# Fitting a nanobody around a methionine on a LuxR-type protein

A methionine at the end of a helix was the landmark of this site on an HTH luxR-type domain-containing protein from Alphaproteobacteria. The binder was a nanobody (VHH). All structures and binding effects described here were computed rather than measured.

Target sequence: MYRFDNEAVQLTARELDVLRFVAMGRSAKETAIELNIAPCTVERHVENVRLKTRTRNRAHMIAHVIREGLLQLQQ

Starting nanobody, numbered sequentially along the chain: QWQLVESGGGLVQAGGSLRLSCTASGFWVGINIMGWYRQTAGNEREWVAFILPLGLAIYADSVKGRFTISRDNAKNTVYLQMNSLKPEDTAVYYCAAENILLNKQSWGQGTPVTVSS

Modelled complex:
Amino acid sequence: MYRFDNEAVQLTARELDVLRFVAMGRSAKETAIELNIAPCTVERHVENVRLKTRTRNRAHMIAHVIREGLLQLQQ
Amino acid sequence: QWQLVESGGGLVQAGGSLRLSCTASGFWVGINIMGWYRQTAGNEREWVAFILPLGLAIYADSVKGRFTISRDNAKNTVYLQMNSLKPEDTAVYYCAAENILLNKQSWGQGTPVTVSS
């Protein structure tokens, strides 16, 4: 059986950009302004990350991406 | 200039508890990612716990259920309550602040914790 989930957790550069703002407590509207995109596009990126990470909600998603190193906090 | 001052480290018996404190100056703890890291000799620094601006706390698997991170915005201070300590928890503990949108970070000087068996 082929393992299709080997690449299930690959976040795009734009998804990572959105996650940086969300982790810092920014709203979709605030994030949209900073990234010069529509708020619905921000919401779509968040939902895509949630689906990719198979997480239940925003808090679970944020904790998951930090724990797994998908969003790096120390450089 | 961002400054962090840790306190509360020391020597404790296995099974005991310690509470580390980290007081910030030059910025507000409530709008930054605050965290604790630890380092043993010859090893890379490892993260222990984070608390995000909206209050979400995140723990490393090795400390989950035993350690609690908390924040007192009025005192501009972050705490790490360490319970059920094990010899493996022996390390220098560092407080850290990070704003990933500003690409700014600051580290404390570290506070040594020794857990004897």
């Amino acid at each position: 059986m082929y393992r299709f989930d080997n690449e299930a957790v690959q976040l795009t550069a734009r998804e990572l950009d959105v996650l940086r703002f969300v982790a810092m407590g920014r709203s979709a509207k605030e994030t949209a302004i900073e990234l010069n995109i529509a708020p619905c596009t921000v919401e779509r990126h968040v939902e895509n990350v949630r689906l990719k990470t198979r997480t239940r909600n925003r808090a679970h998603m944020i904790a998951h991406v930090i724990r797994e190193g998908l969003l790096q906090l120390q450089q | 200039q961002w400054q962090l001052v840790e306190s509360g480290g020391g020597l404790v018996q296995a099974g005991g508890s310690l509470r580390l404190s980290c007081t910030a100056s030059g910025f507000w703890v409530g709008i930054n990612i605050m965290g604790w890291y630890r380092q043993t000799a010859g090893n890379e620094r490892e993260w222990v716990a984070f608390i995000l601006p909206l209050g979400l706390a995140i723990y490393a698997d090795s400390v989950k259920g035993r350690f609690t991170i908390s924040r007192d915005n009025a005192k501009n201070t972050v705490y790490l309550q360490m319970n059920s300590l094990k010899p493996e928890d022996t390390a220098v503990y560092y407080c850290a602040a990070e704003n990933i949108l500003l690409n700014k970070q600051s580290w404390g000087q570290g506070t040594p914790v020794t857990v004897s068996s």

That methionine, target Met24, was surrounded by the binder's Ile33 (CDR1), Pro53 (CDR2), and Asn99, Ile100 and Leu101 (CDR3). CDR2 also covered a helical stretch bearing target Ile66 and Arg67. Each step below modified the working design, meaning the best so far.

## 1. N99F

Applied to this binder, N99F was predicted to be highly detrimental to binding. Binder Asn99 had rested against target Met24, but with phenylalanine no reliable complex emerged. Aromatic rings often pair well with methionine, so this one may simply have lacked room. Asn99 stayed.

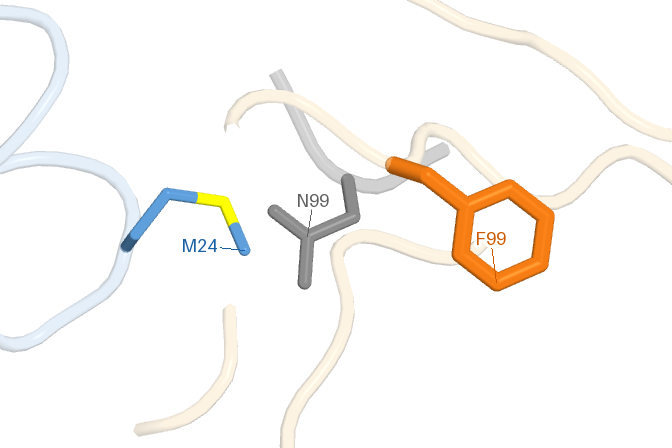
N99F laid onto the earlier pose beside Met24, with the old side chain gray, the new one orange and the target blue. The close-ups each come from a single predicted structure, whose polar contacts are dashed; only those that persist from model to model count as bonds in the text.

## 2. Y59F+I100V

For predicted binding, Y59F+I100V was very harmful. In CDR2, Tyr59 had hydrogen-bonded through its backbone to target Arg67, while binder Ile100 lay against target Arg20 and Met24. The variant could not be placed with confidence and was dropped. Phenylalanine preserves the backbone, making the shorter valine a suspect, though neither substitution was tested alone.

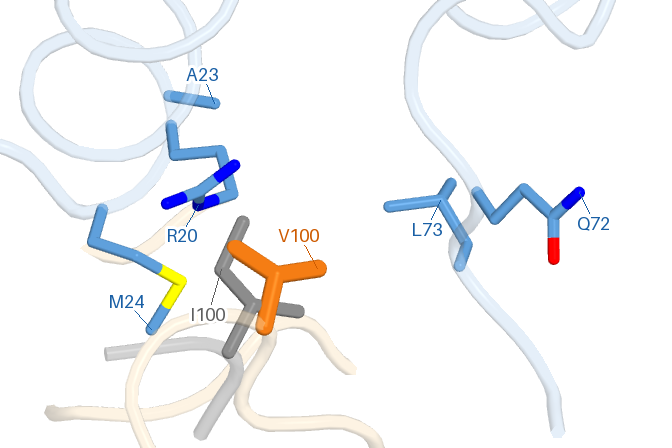
I100V near target Arg20, Met24 and Leu73.

## 3. L52Y

The predicted affinity conferred by L52Y trailed far behind that of the working design. Leu52 in CDR2 had sat against target Ile66, whereas tyrosine left the binding mode uncertain. Its ring and hydroxyl were plausibly too bulky for this aliphatic contact, and leucine remained.

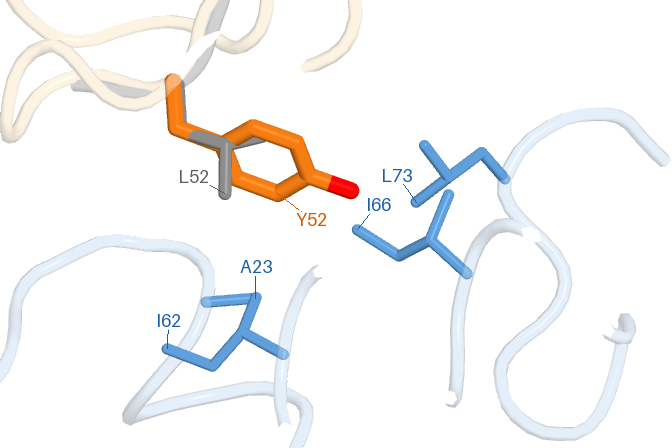
L52Y overlaid on the earlier pose, near target Ala23, Ile62, Ile66 and Leu73.

## 4. L101I

In the L101I variant, modelled recognition of the target was poorer than in the working design. Binder Leu101 had touched target Arg20, Phe21, Met24 and Arg26, and isoleucine kept all but Arg20. These side chains are isomers, so the cost probably came from branching closer to the backbone. Leu101 was retained.

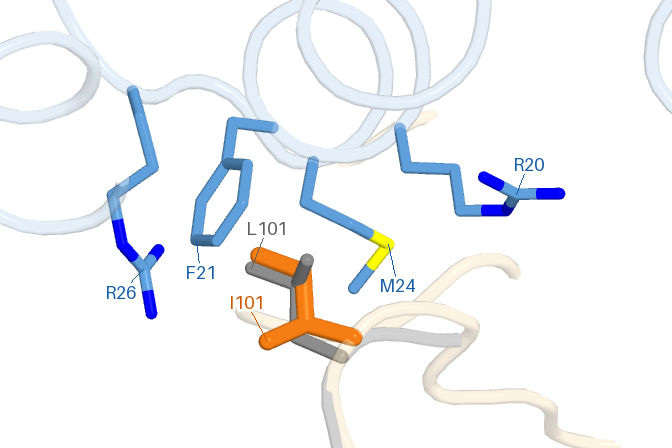
L101I among target Arg20, Phe21, Met24 and Arg26.

## 5. I33P+L101Y

The I33P+L101Y variant was expected to bind far more weakly than the working design. Binder Ile33 had bridged target Met24 and Leu73, and binder Leu101 had fitted beside target Phe21. No trustworthy pose remained, and the pair was discarded. Proline may have distorted CDR1, tyrosine may have crowded its neighbours, or both.

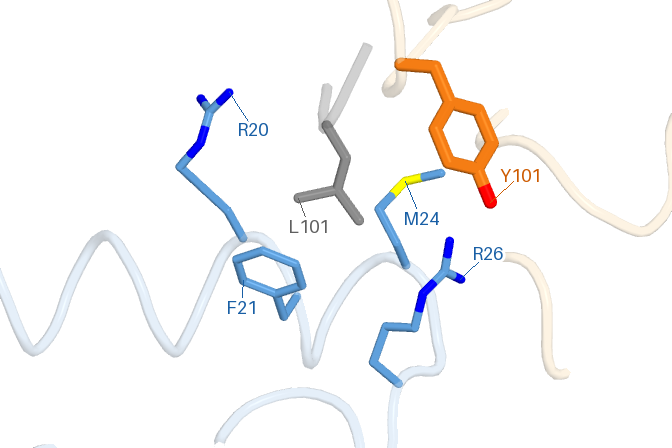
L101Y superimposed on the earlier pose, with target Arg20, Phe21, Met24 and Arg26.

## 6. F50M+I58Y

Applied together, F50M+I58Y were predicted to be strongly detrimental. In CDR2, Phe50 had covered target Ile66 and Leu73, while Ile58 lay along target Ala63, Ile66 and Arg67. The variant's placement was unresolved, and it was set aside. Removing one flat ring or adding another could each have upset the packing around Ile66.

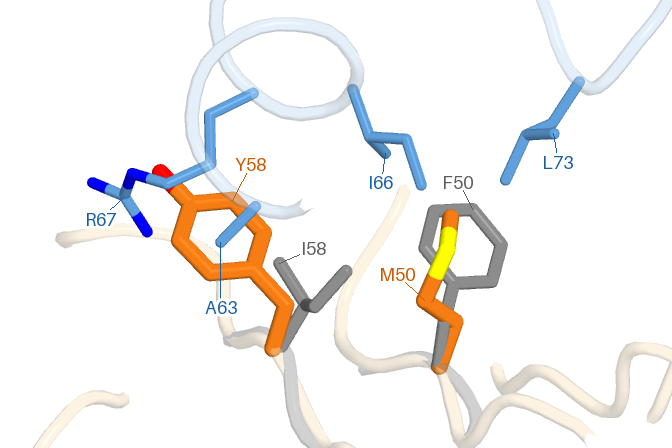
F50M+I58Y laid onto the earlier pose, by target Ala63, Ile66, Arg67 and Leu73.

## 7. I100L

For computed binding, I100L was beneficial, and it entered the working design. Binder Leu100 kept isoleucine's contacts with target Arg20 and Met24 and also reached Leu73. Leucine branches one carbon farther out, which probably helped it span the gap between the target's helix and loop.

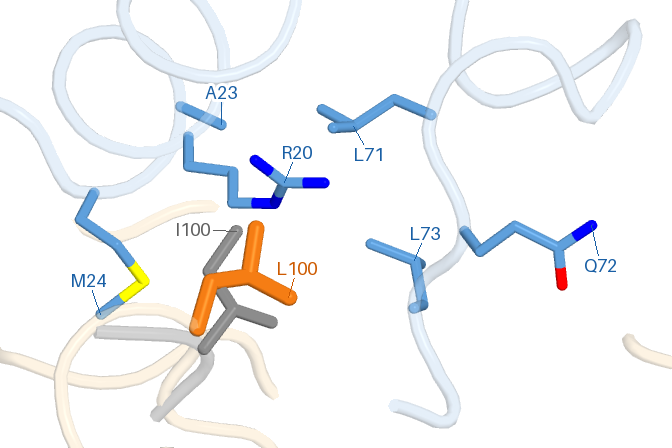
I100L with target Arg20, Met24, Leu71 and Leu73.

## 8. L52F+Q105Y

The modelled affinity of L52F+Q105Y fell far below that of the working design. Binder Leu52 had met target Ile66, while Gln105 in CDR3 only grazed target Gln74. The pair gave no dependable complex and was not kept. This echoed the earlier aromatic at position 52, although Q105Y may have contributed.

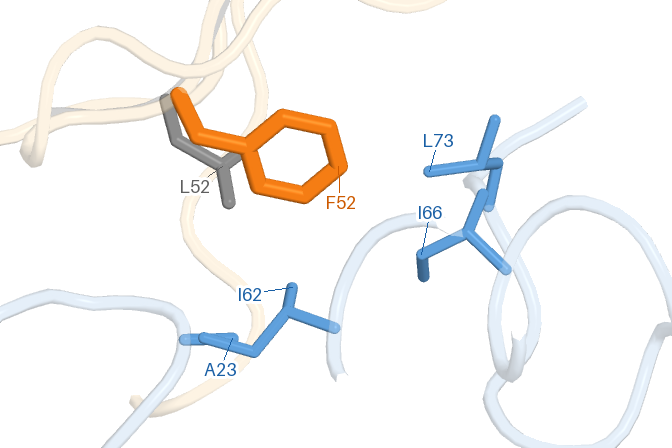
L52F beside target Ala23, Ile62, Ile66 and Leu73.

## 9. L52V

In the L52V variant, predicted recognition was much poorer than in the working design. Valine merely brushed target Ala23 and Ile66, and a new contact between binder Leu100 and target Leu71 did not compensate. With smaller and larger residues both faring badly, position 52 seemed to need leucine's particular fit, and it kept that residue.

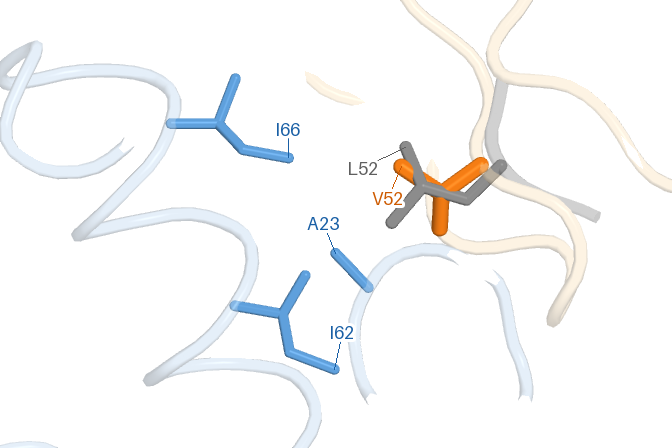
L52V facing target Ala23, Ile62 and Ile66.

## 10. P53M

The P53M variant was expected to show much weaker binding than the working design. Binder Pro53 had pressed against target Met24, but methionine yielded no convincing pose. Proline, which stayed, may have both shaped CDR2 and supplied a compact nonpolar surface.

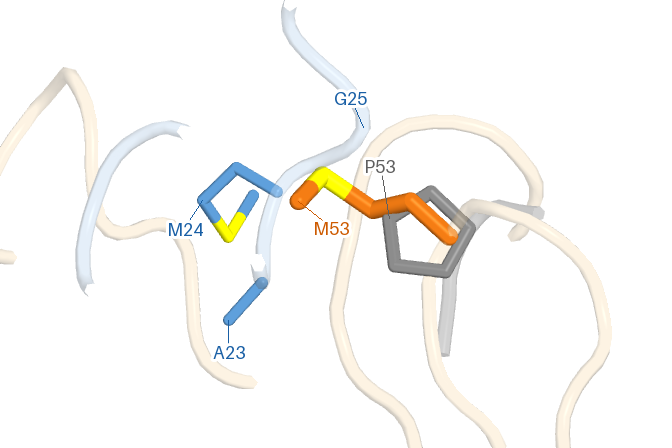
P53M overlaid on the earlier pose, near target Ala23, Met24 and Gly25.

## 11. I58W

Applied to this binder, I58W was predicted to be severely detrimental. Tryptophan kept target Ala63 but exchanged Ile66 and Arg67 for His60. Target Arg67 also lost its hydrogen bond to binder Tyr59 and its salt bridge to binder Asp61, and binder Phe50 moved from target Leu73 to Ala63. The large indole apparently displaced the nanobody, at a cost that fresh packing elsewhere did not repay. Ile58 remained.

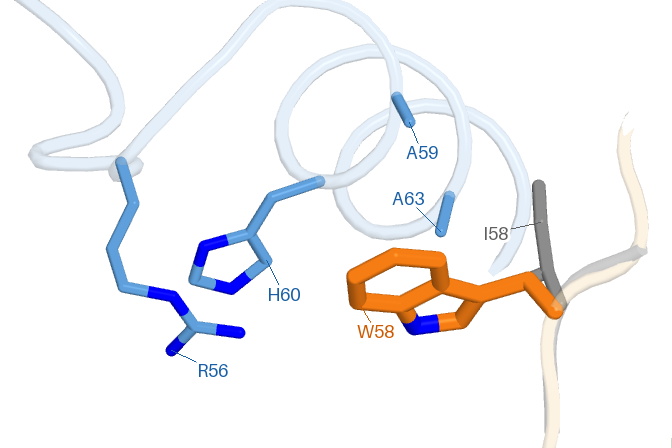
I58W with the old binder laid onto the new pose, near target Arg56, Ala59, His60 and Ala63.

## 12. L101D

For modelled binding, L101D was very harmful and was rejected. Leucine's contacts gave way to an uncertain pose. Target Arg20 and Arg26 might seem to invite a carboxylate, but alongside Phe21 and Met24 their hydrocarbon stems probably formed a surface better suited to leucine.

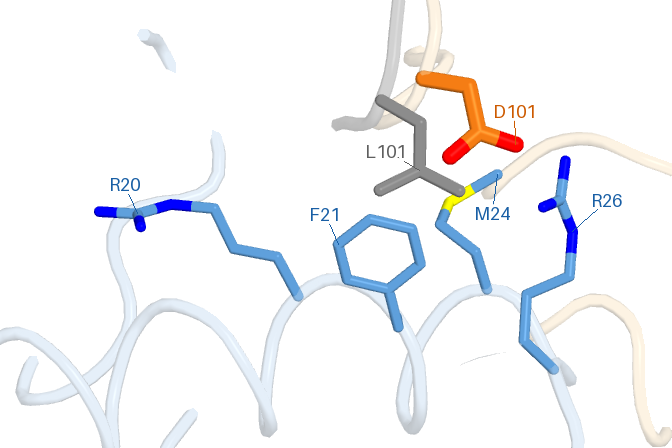
L101D placed on the earlier pose, among target Arg20, Phe21, Met24 and Arg26.

## 13. P53V

The computed affinity conferred by P53V lagged far behind that of the working design. Where binder Pro53 had met target Met24, valine produced no reliable arrangement. Valine is close to proline in size, which strengthened the inference that the ring itself mattered. Proline was again retained.

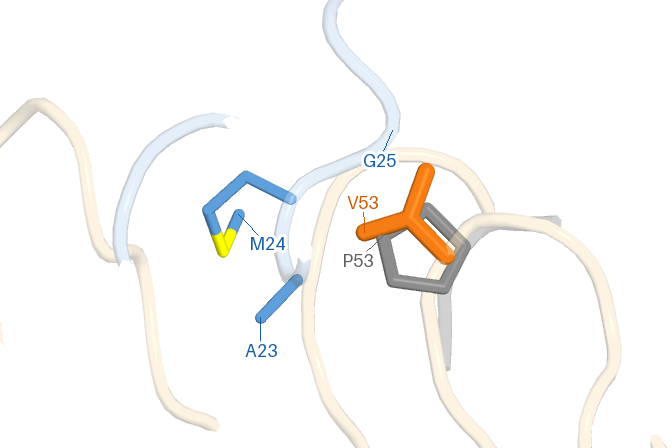
P53V superimposed on the earlier pose, by target Ala23, Met24 and Gly25.

## 14. L56I

In the L56I variant, predicted recognition was about equal to that of the working design. Leu56 in CDR2 had touched target Ala59 and Ile62, while isoleucine reached only Ala59. The lost contact seemed to matter little, but without a clear gain, Leu56 stayed.

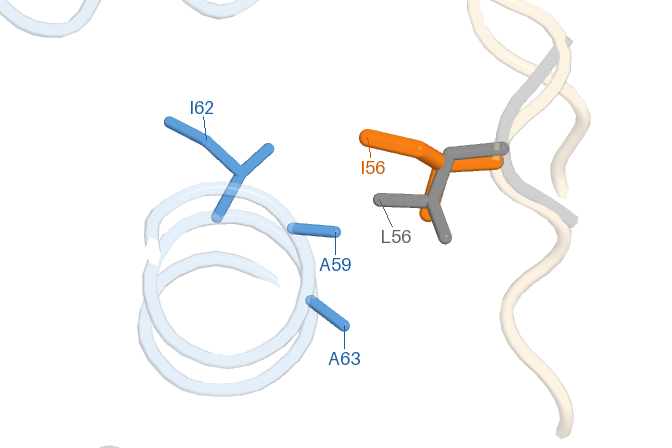
L56I against target Ala59, Ile62 and Ala63.

## 15. L100V+L101I

The L100V+L101I variant was expected to bind far more weakly than the working design. The binder's adjacent leucines had shared target Arg20 and Met24 and extended to Leu73, Phe21 and Arg26. Their β-branched replacements gave no credible pose and were dropped. L101I had already been unfavorable alone, and valine's shorter reach plausibly added to the cost.

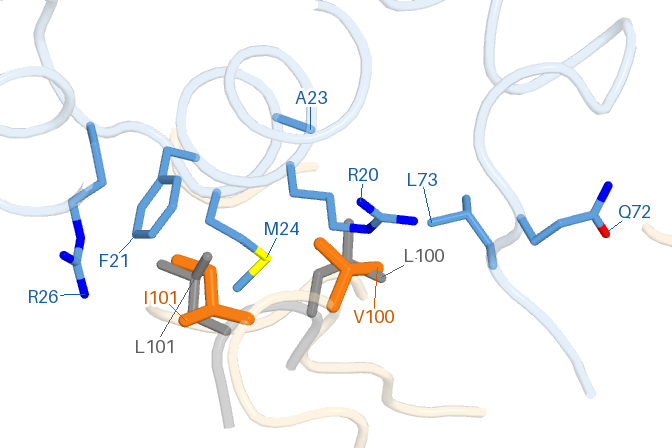
L100V+L101I with target Arg20, Phe21, Met24, Arg26 and Leu73.

## 16. L52R

Applied to this binder, L52R was predicted to be highly detrimental. Leucine had packed against target Ile66, whereas the arginine variant could not be reliably positioned. A long, charged side chain probably suited this snug, nonpolar spot poorly. The working design was unchanged.

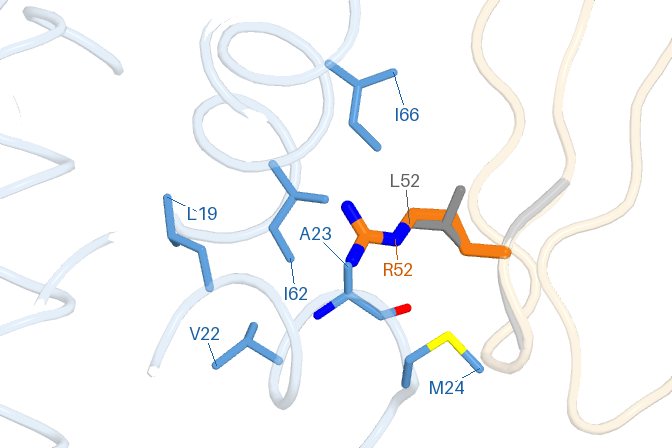
L52R laid onto the earlier pose, near target Leu19, Val22, Ala23, Ile62 and Ile66.

## 17. E98T

For predicted binding, E98T was beneficial, and it was carried forward. Glu98 in CDR3 had leaned on target Leu73, while threonine only skimmed Met24 and Leu73. Binder Ile33, Phe50 and Leu100 also lost their packing on Leu73. In exchange, Leu100 reached target Leu71, and binder Asn103 settled against target Gln74 and hydrogen-bonded to its backbone. Removing a charge from beside a hydrophobic residue may have let the target's tail lie more comfortably.

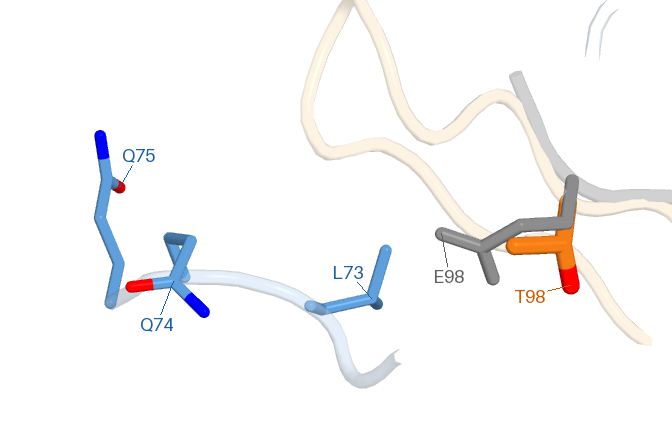
E98T beside target Leu73, Gln74 and Gln75.

## 18. I31E+T98S

The predicted affinity conferred by I31E+T98S exceeded that of the working design, and both substitutions were kept. Position 31 in CDR1 had only glancing contact with target Met24 before and after. Binder Ser98, unlike threonine, hydrogen-bonded to the backbone of target Leu73. Binder Ile33, Phe50 and Leu100 regained their packing on Leu73, while binder Gln105 lost it and Asn103 released target Gln74. Serine offered the more visible explanation, but its effect was not separated from that of Glu31.

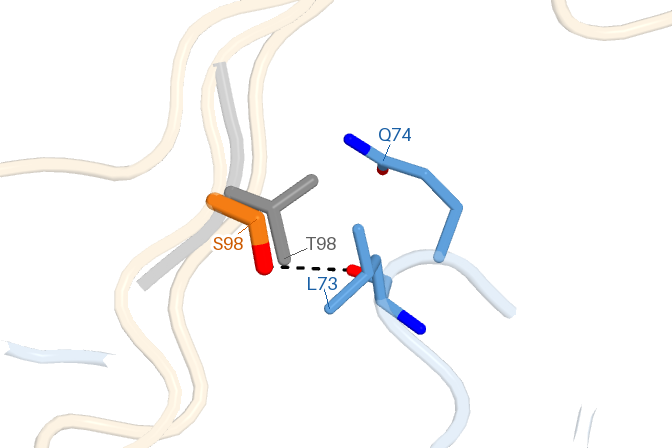
T98S next to target Leu73 and Gln74.

## The best design and what the target wanted

The best design carried I31E+E98S+I100L relative to the start and was predicted to bind far better, with a confidently modelled interface.

Final sequence: QWQLVESGGGLVQAGGSLRLSCTASGFWVGENIMGWYRQTAGNEREWVAFILPLGLAIYADSVKGRFTISRDNAKNTVYLQMNSLKPEDTAVYYCAASNLLLNKQSWGQGTPVTVSS

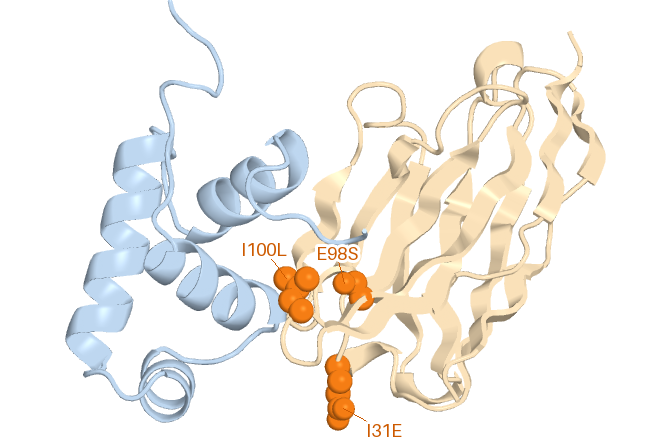
The whole final complex, with the target pale blue, the binder pale orange and side chains differing from the start as orange spheres.

The predictions favored closely fitted, mostly nonpolar packing around target Met24, supplied by binder Ile33, a rigid Pro53, a compact Asn99, and leucines at 100 and 101. Against target Ile66 they favored binder Phe50 with the medium-sized aliphatic Leu52 and Ile58, while position 56 accepted leucine or isoleucine. Target Arg67 was held by binder Trp47, the Tyr59 backbone and the Asp61 carboxylate.

At the target's tail, the predictions favored a small, uncharged hydroxyl residue at binder position 98, and in the final model binder Tyr37, Gln105 and Trp107 lay against target Gln74. They argued against aromatics at 52, 58 and 99, charges at 52 and 101, β-branching at 52, 100 and 101, and replacing Pro53.